Designing a minibinder against an ABM domain-containing protein

The target is an ABM domain-containing protein, with this sequence: MTEAVEITTFQLAHGLTMKDFIKANKDINIWLKSQKGFVSRRICERDDGSILDMLIWKSAEDGRRAASGIVTEMAGSPVHAAINQSTVDWTISAVHHTMDG

The starting design is an 83-residue minibinder: MKKMTEEEKEREKMWKGMIGLLKFMIKVLEKRPPESATKQRLLEILKSMQKKLEEEGPNEKTMKEVLQEMKELDDEVVEFMAQ

This is the structural model for those sequences.
């Protein structure tokens, strides 16, 4: 199995902060822990104030399956209203090289 | 000029989020090869959900119906998306 990196970038909905976004992810984080192939998540604020949300999956298929579940199983999550959806850029890429410490 | 209740404000925010999510799903799927009858059927379903939400407004009954329909898409969306 080749791990995969899921990168999502977006602006928060008007007036929301990183703290608001973290709170809106409470249900998503619980749900993610039960998803096949989930490894880790890092949520970052970039210098321009936009969000970079990075997930590591055991495979690209696991990541794509979970992404589908975010928009179906978790369609009712407050996370969706926290995101300016028109600004979303979403990619998932297989890892071709790993350098561990 | 009427003030919205906190419940009405939250419903409208969720309604906007649902529409945004559907628009994003449509955008992603339109770019996804291959072109197929399955892809077209899924796009038609998603566009119908978007239209229903936009035409009915932040209506609790309509929003519950669309949420259920989105949850029921999971197997078809997963199969198509996982390709």
């Amino acid at each position: 199995m080749t791990e995969a990196v899921e990168i999502t970038t977006f602006q928060l909905a008007h007036g929301l902060t990183m703290k608001d976004f973290i709170k809106a992810n409470k249900d998503i984080n619980i749900w993610l822990k039960s998803q096949k192939g989930f490894v880790s998540r890092r949520i970052c604020e970039r210098d321009d104030g936009s969000i970079l949300d990075m997930l590591i999956w055991k495979s690209a298929e696991d990541g794509r399956r979970a992404a589908s579940g975010i928009v179906t199983e978790m369609a009712g999550s407050p996370v969706h209203a926290a995101i300016n959806q028109s600004t979303v850029d979403w990619t998932i890429s297989a890892v071709h090289h790993t350098m561990d410490g | 000029m009427k003030k919205m209740t906190e419940e009405e404000k939250e419903r409208e925010k969720m309604w906007k989020g649902m529409i945004g999510l559907l628009k994003f799903m449509i955008k992603v799927l339109e770019k996804r090869p291959p072109e197929s009858a399955t892809k077209q059927r899924l796009l038609e379903i998603l566009k119908s959900m978007q239209k229903k939400l936009e035409e009915e407004g932040p209506n609790e009954k309509t929003m519950k119906e669309v949420l259920q329909e989105m949850k029921e898409l999971d197997d078809e969306v997963v199969e198509f998306m996982a390709q």

The site runs along the target's helical surface from Arg64 to Thr72, through a loop at Ala75 and Gly76, and past His80 and Gln85 to a strand bearing Trp90. All structures and outcomes here are computed predictions, and none is measured in an experiment. Each step mutates the best binder so far, called the reference, and is judged against it.

Does Gly17Gln hurt or help binding to the target? It is predicted to hurt badly. Gly17, in the binder's first helix, only grazes target His80 and Ala81, and with glutamine there the binder has no reliable placement. Probably the longer side chain lacks room.

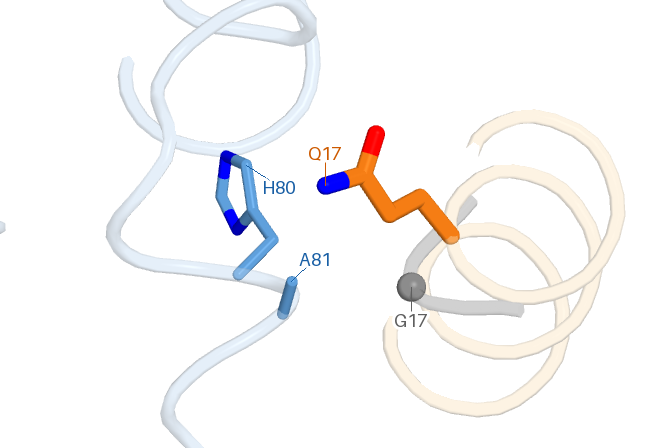
Gly17Gln beside target His80 and Ala81, with the old residue in gray, the new side chain in orange and target residues in blue. Throughout, dashed lines are the polar contacts of just the one model drawn; the discussion ignores those that don't recur across predictions.

Is the combination of Lys13Val, Lys23Gln and Ala82Leu likely to harm binding? No, it is predicted to be beneficial, and it becomes the reference. In the first helix, Val13 rests against target Pro78, where lysine only brushed target Ala81, while position 23 has no lasting contact either way. In the third helix, Leu82 packs against target Arg64 and Ala67, replacing alanine's faint contact with target Glu61 and Arg64. Binder Leu21 also gains target Ala75, and binder Phe24 gains target Gln85. Added nonpolar packing may explain the gain, but no single mutation can take the credit.

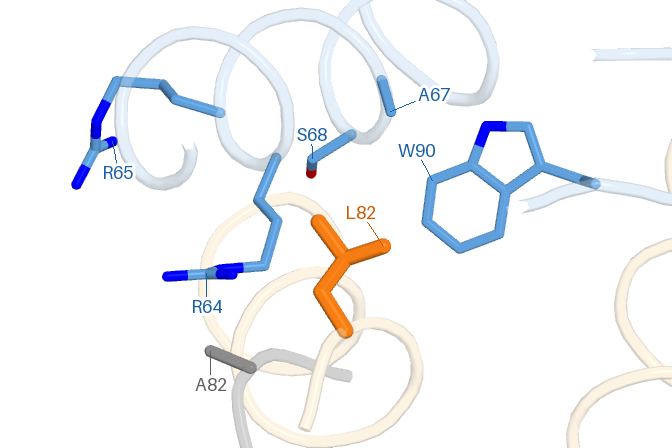
Ala82Leu with target Arg64, Arg65, Ala67, Ser68 and Trp90, the old binder laid onto the new pose.

How does Met25Gln look for binding? Very poor; predicted binding deteriorates sharply. Met25, in the first helix, lies against target Val71, and the glutamine variant finds no convincing pose. A polar amide may suit neither that greasy surface nor the binder's own packing.

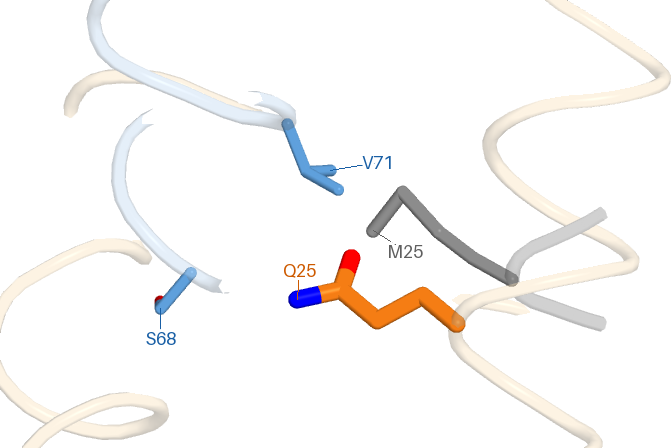
Met25Gln with target Ser68 and Val71.

Does Met70Ile affect how the binder holds the target? It seems to: modelled binding weakens. This third-helix residue moves from target Ala75 to Thr72 as the pose shifts. Binder Phe24 gains target Val71 and Trp90 but loses Gln85, and binder Val13 leaves target Pro78. The shorter, branched isoleucine may be unable to match methionine's reach.

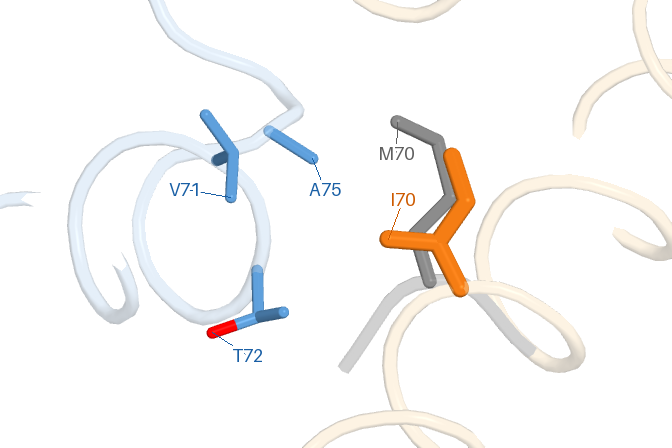
Met70Ile with target Val71, Thr72 and Ala75.

Is Gly17Ala expected to enhance affinity, reduce it or leave it alone? It is predicted to reduce it greatly. Where glycine sat lightly against target His80 and Ala81, a single added methyl leaves no dependable pose. Together with the glutamine result, this suggests the first helix passes too close to the target here for a side chain.

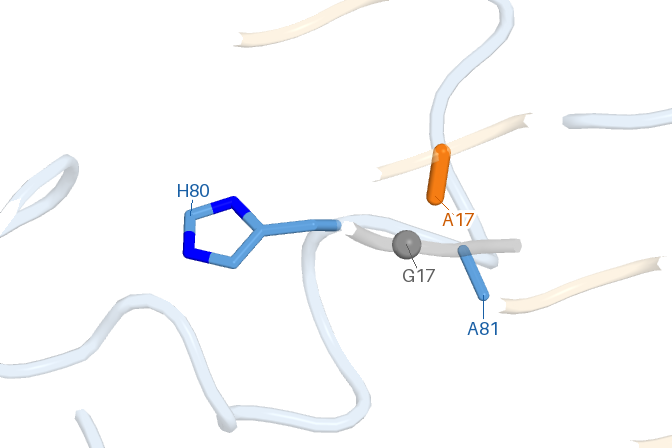
Gly17Ala with target His80 and Ala81.

Is binding enhanced by Leu21Phe? No, it is greatly diminished in the prediction. Leu21 reaches from the first helix to target Val71, Ala75 and His80, whereas the phenylalanine variant cannot be placed with confidence. Both residues are hydrophobic, so the ring's size or shape is the likely problem.

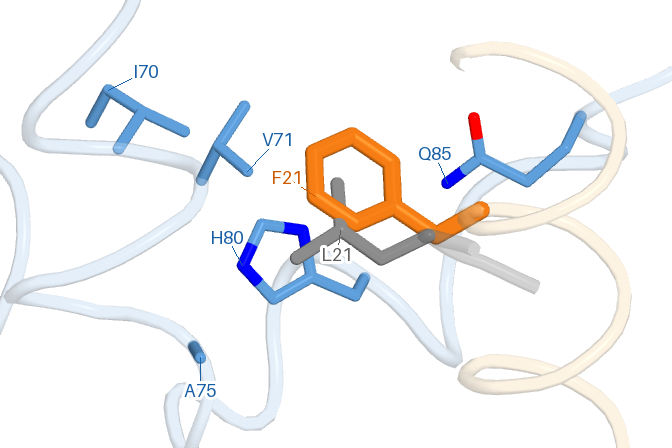
Leu21Phe with target Ile70, Val71, Ala75, His80 and Gln85.

Does Gly20Leu hurt or help? It hurts predicted binding. Gly20, in the first helix, just skims target Gln85. Leucine extends to target His80 and Ala81 as well, but sits firmly on none of them. Its bulk may hinder a close approach while offering little in return.

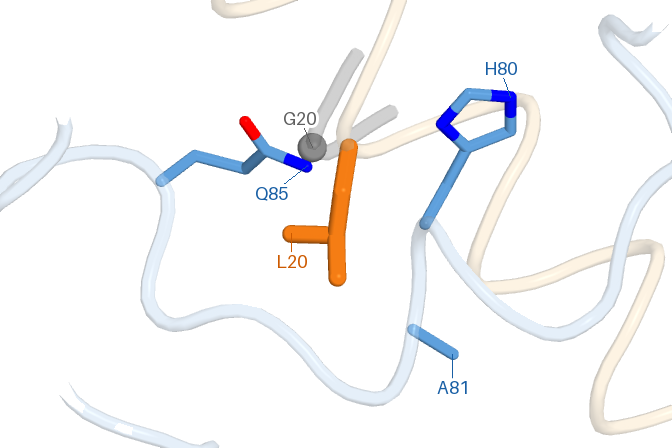
Gly20Leu with target His80, Ala81 and Gln85.

Is Phe80Val likely to be harmful? No, it is expected to benefit binding, and it joins the reference. Neither residue at this third-helix position keeps in contact with the target. Elsewhere, binder Phe24 trades target Gln85 for Trp90, binder Val77 gains target Thr72, and binder Val13 loses target Pro78. Binder Arg32 also nears the similarly charged target Arg64. The effect looks indirect, perhaps a resettling of the binder's helices around a smaller side chain.

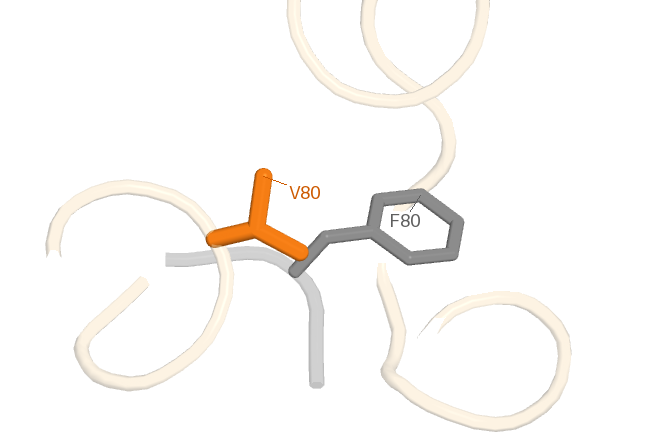
Phe80Val, with no target residue near enough to draw.

How does Leu21Lys look? Very poor; computed binding falls steeply. Leucine's packing with target Val71, Ala75 and His80 gives way to an uncertain pose. Burying a charge there is probably costly, and since phenylalanine also fares badly, the spot seems to select for both shape and nonpolar character.

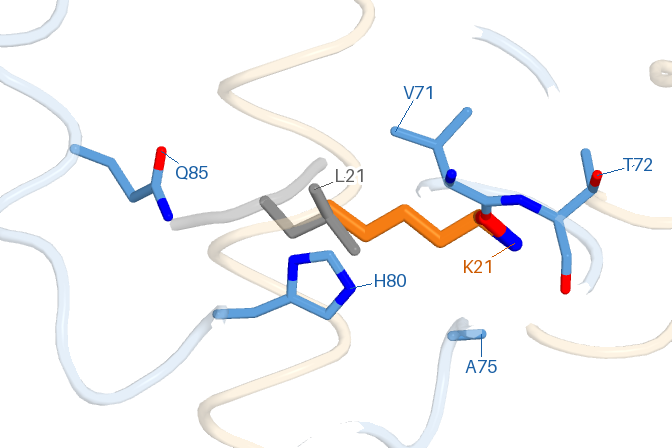
Leu21Lys with target Val71, Thr72, Ala75, His80 and Gln85.

Does Val77Leu make a difference? It appears to: predicted binding weakens. Val77, in the third helix, fits against target Ser68 and Thr72, while leucine only brushes these and Val71. Binder Val78 loses a backbone hydrogen bond to target Ser68, binder Leu82 leaves target Glu61, and the charges of binder Arg32 and target Arg64 separate. The longer side chain may nudge the helix out of place.

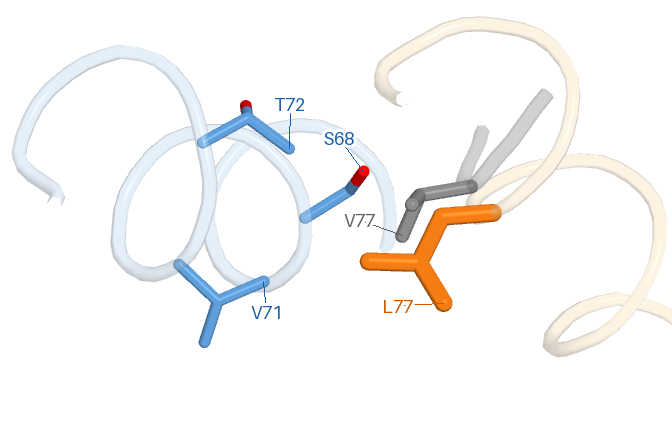
Val77Leu with target Ser68, Val71 and Thr72.

Would Leu82Glu be predicted as affinity-enhancing, affinity-reducing or neutral? It is modelled as affinity-reducing. Leu82, near the binder's end, lies against target Glu61 and Arg64. Glutamate keeps only Glu61, bringing negative charges together, and binder Val78 loses its backbone hydrogen bond to target Ser68. Repulsion and lost packing plausibly both contribute.

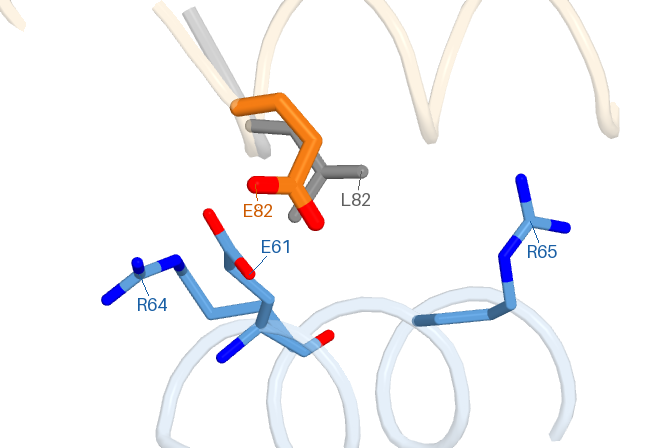
Leu82Glu with target Glu61, Arg64 and Arg65.

Is binding enhanced by Arg32Ala? No, predicted binding is much diminished. Arg32, in a binder loop, packs against target Arg64 despite their shared charge, and alanine holds no stable contact. Binder Phe24 loses target Trp90, binder Val77 loses target Ser68, and binder Asp74 moves away from the like charge of target Glu73. The packing apparently matters more than the relief from repulsion.

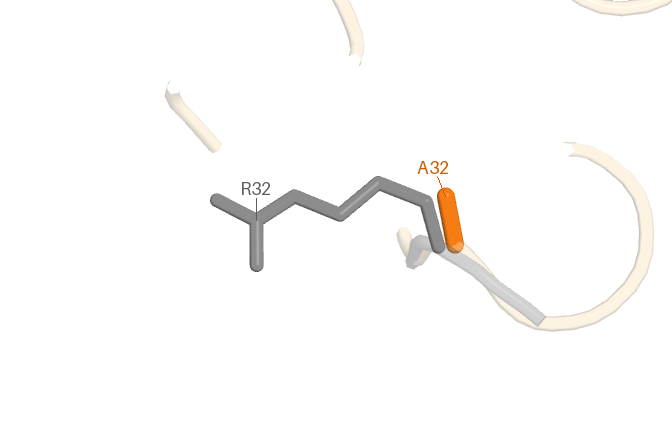
Arg32Ala, the old binder laid onto the new pose, with no target residue near enough to draw.

Does Met14Glu hurt or help? Neither: predicted binding is about the same, and the reference stays. Met14, in the first helix, rests on target Gly76. Glutamate gives up that contact, and binder Asp74 loses its hydrogen bond to target Ser68. Methionine seems to contribute little here.

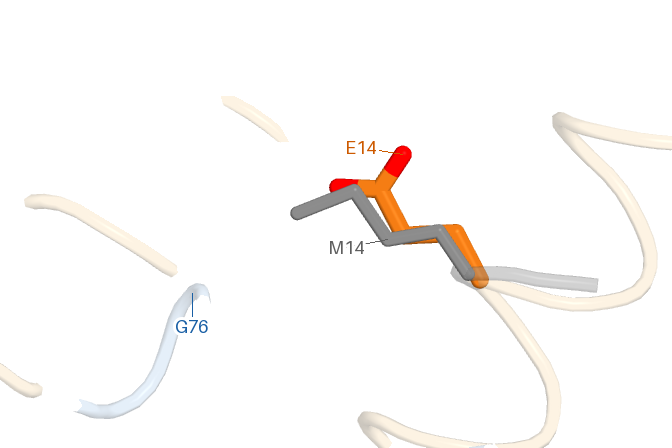
Met14Glu with target Gly76.

Is Met14Lys likely to harm binding? No, it is predicted to be highly beneficial, and the variant becomes the reference. Lysine still lies against target Gly76, but the pose shifts. Binder Met18 now packs against target Ala75, their backbones sharing a hydrogen bond, and binder Val13 regains target Pro78. The charges of binder Arg32 and target Arg64 move apart, while binder Met25 and Leu67 lose target Val71 and Ala75, respectively. Unlike glutamate, lysine keeps the loop contact, and it may seat the helix better than methionine does, though the contacts do not reveal why.

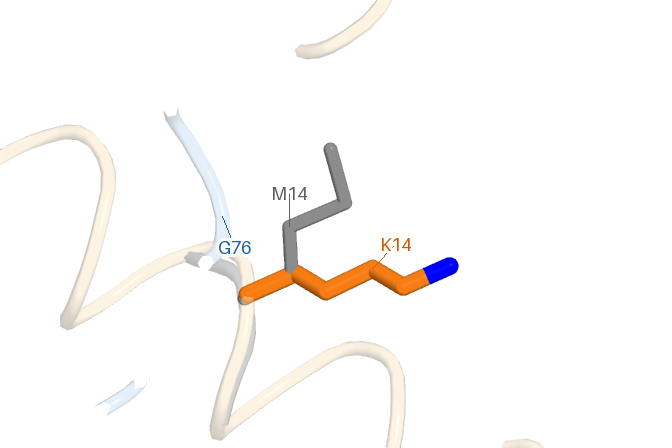
Met14Lys with target Gly76, the old binder laid onto the new pose.

How does Asp75Asn look for binding? Unremarkable, with the prediction essentially unchanged, so the reference keeps aspartate. Asp75, in the third helix, forms a salt bridge with target Arg64 and a hydrogen bond to target Ser68. Asparagine retains only the hydrogen bond, suggesting that the charge pair adds little.

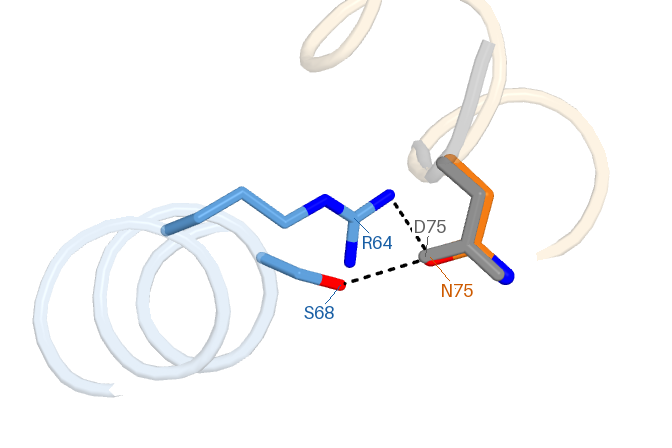
Asp75Asn with target Arg64 and Ser68.

Does Lys31Tyr affect binding? It seems to: modelled binding weakens greatly. Lys31, at the end of the first helix, donates a hydrogen bond to the backbone of target Val88, while tyrosine finds no regular partner. The pose shifts, and binder Val13 and Met18 lose their hold on target Pro78 and Ala75. Binder Met25 returns to target Val71, and binder Leu67 and Met70 to target Ala75. Lysine's flexible reach may help anchor the reference pose.

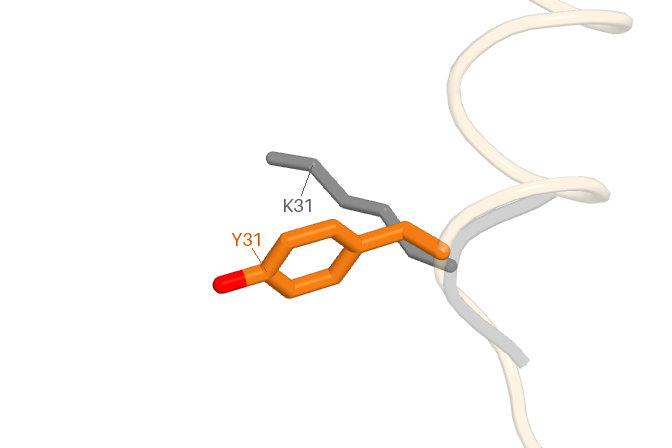
Lys31Tyr, the old binder laid onto the new pose, with no target residue near enough to draw.

Which design comes out best overall? It carries Lys13Val, Met14Lys, Lys23Gln, Phe80Val and Ala82Leu, has a confidently modelled interface, and is predicted to bind far better than the start.

Its sequence is: MKKMTEEEKEREVKWKGMIGLLQFMIKVLEKRPPESATKQRLLEILKSMQKKLEEEGPNEKTMKEVLQEMKELDDEVVEVMLQ

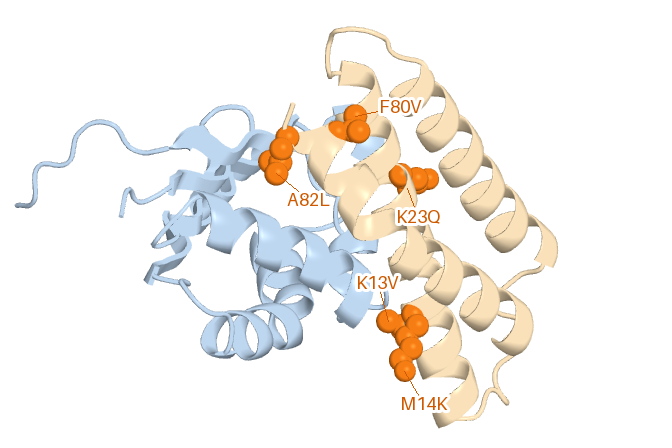
The whole final complex, with the target pale blue, the binder pale orange and side chains that differ from the start as orange spheres.

What does this target want from a binder? The predictions favor a close-fitting first helix, with glycine at 17 and 20 and leucine at 21 against target Ile70, Val71, Ala75 and His80. They favor lysine at 14 by target Gly76, and binder Lys31 and Arg32, whose long side chains hydrogen-bond to the target backbone at Val88 and Trp90. In the final model, binder Val13 and Met18 meet target Pro78 and Ala75, while binder Phe24, Val28, Met81 and Leu82 gather around target Trp90.

The predictions also favor methionine at binder positions 25 and 70 and compact valines at 77 and 80, while either aspartate or asparagine at 75 can bond to target Ser68. They argue against side chains at the two glycines, a ring or charge at 21, a polar amide at 25, tyrosine at 31, trimming Arg32, and an acid at 82 beside target Glu61.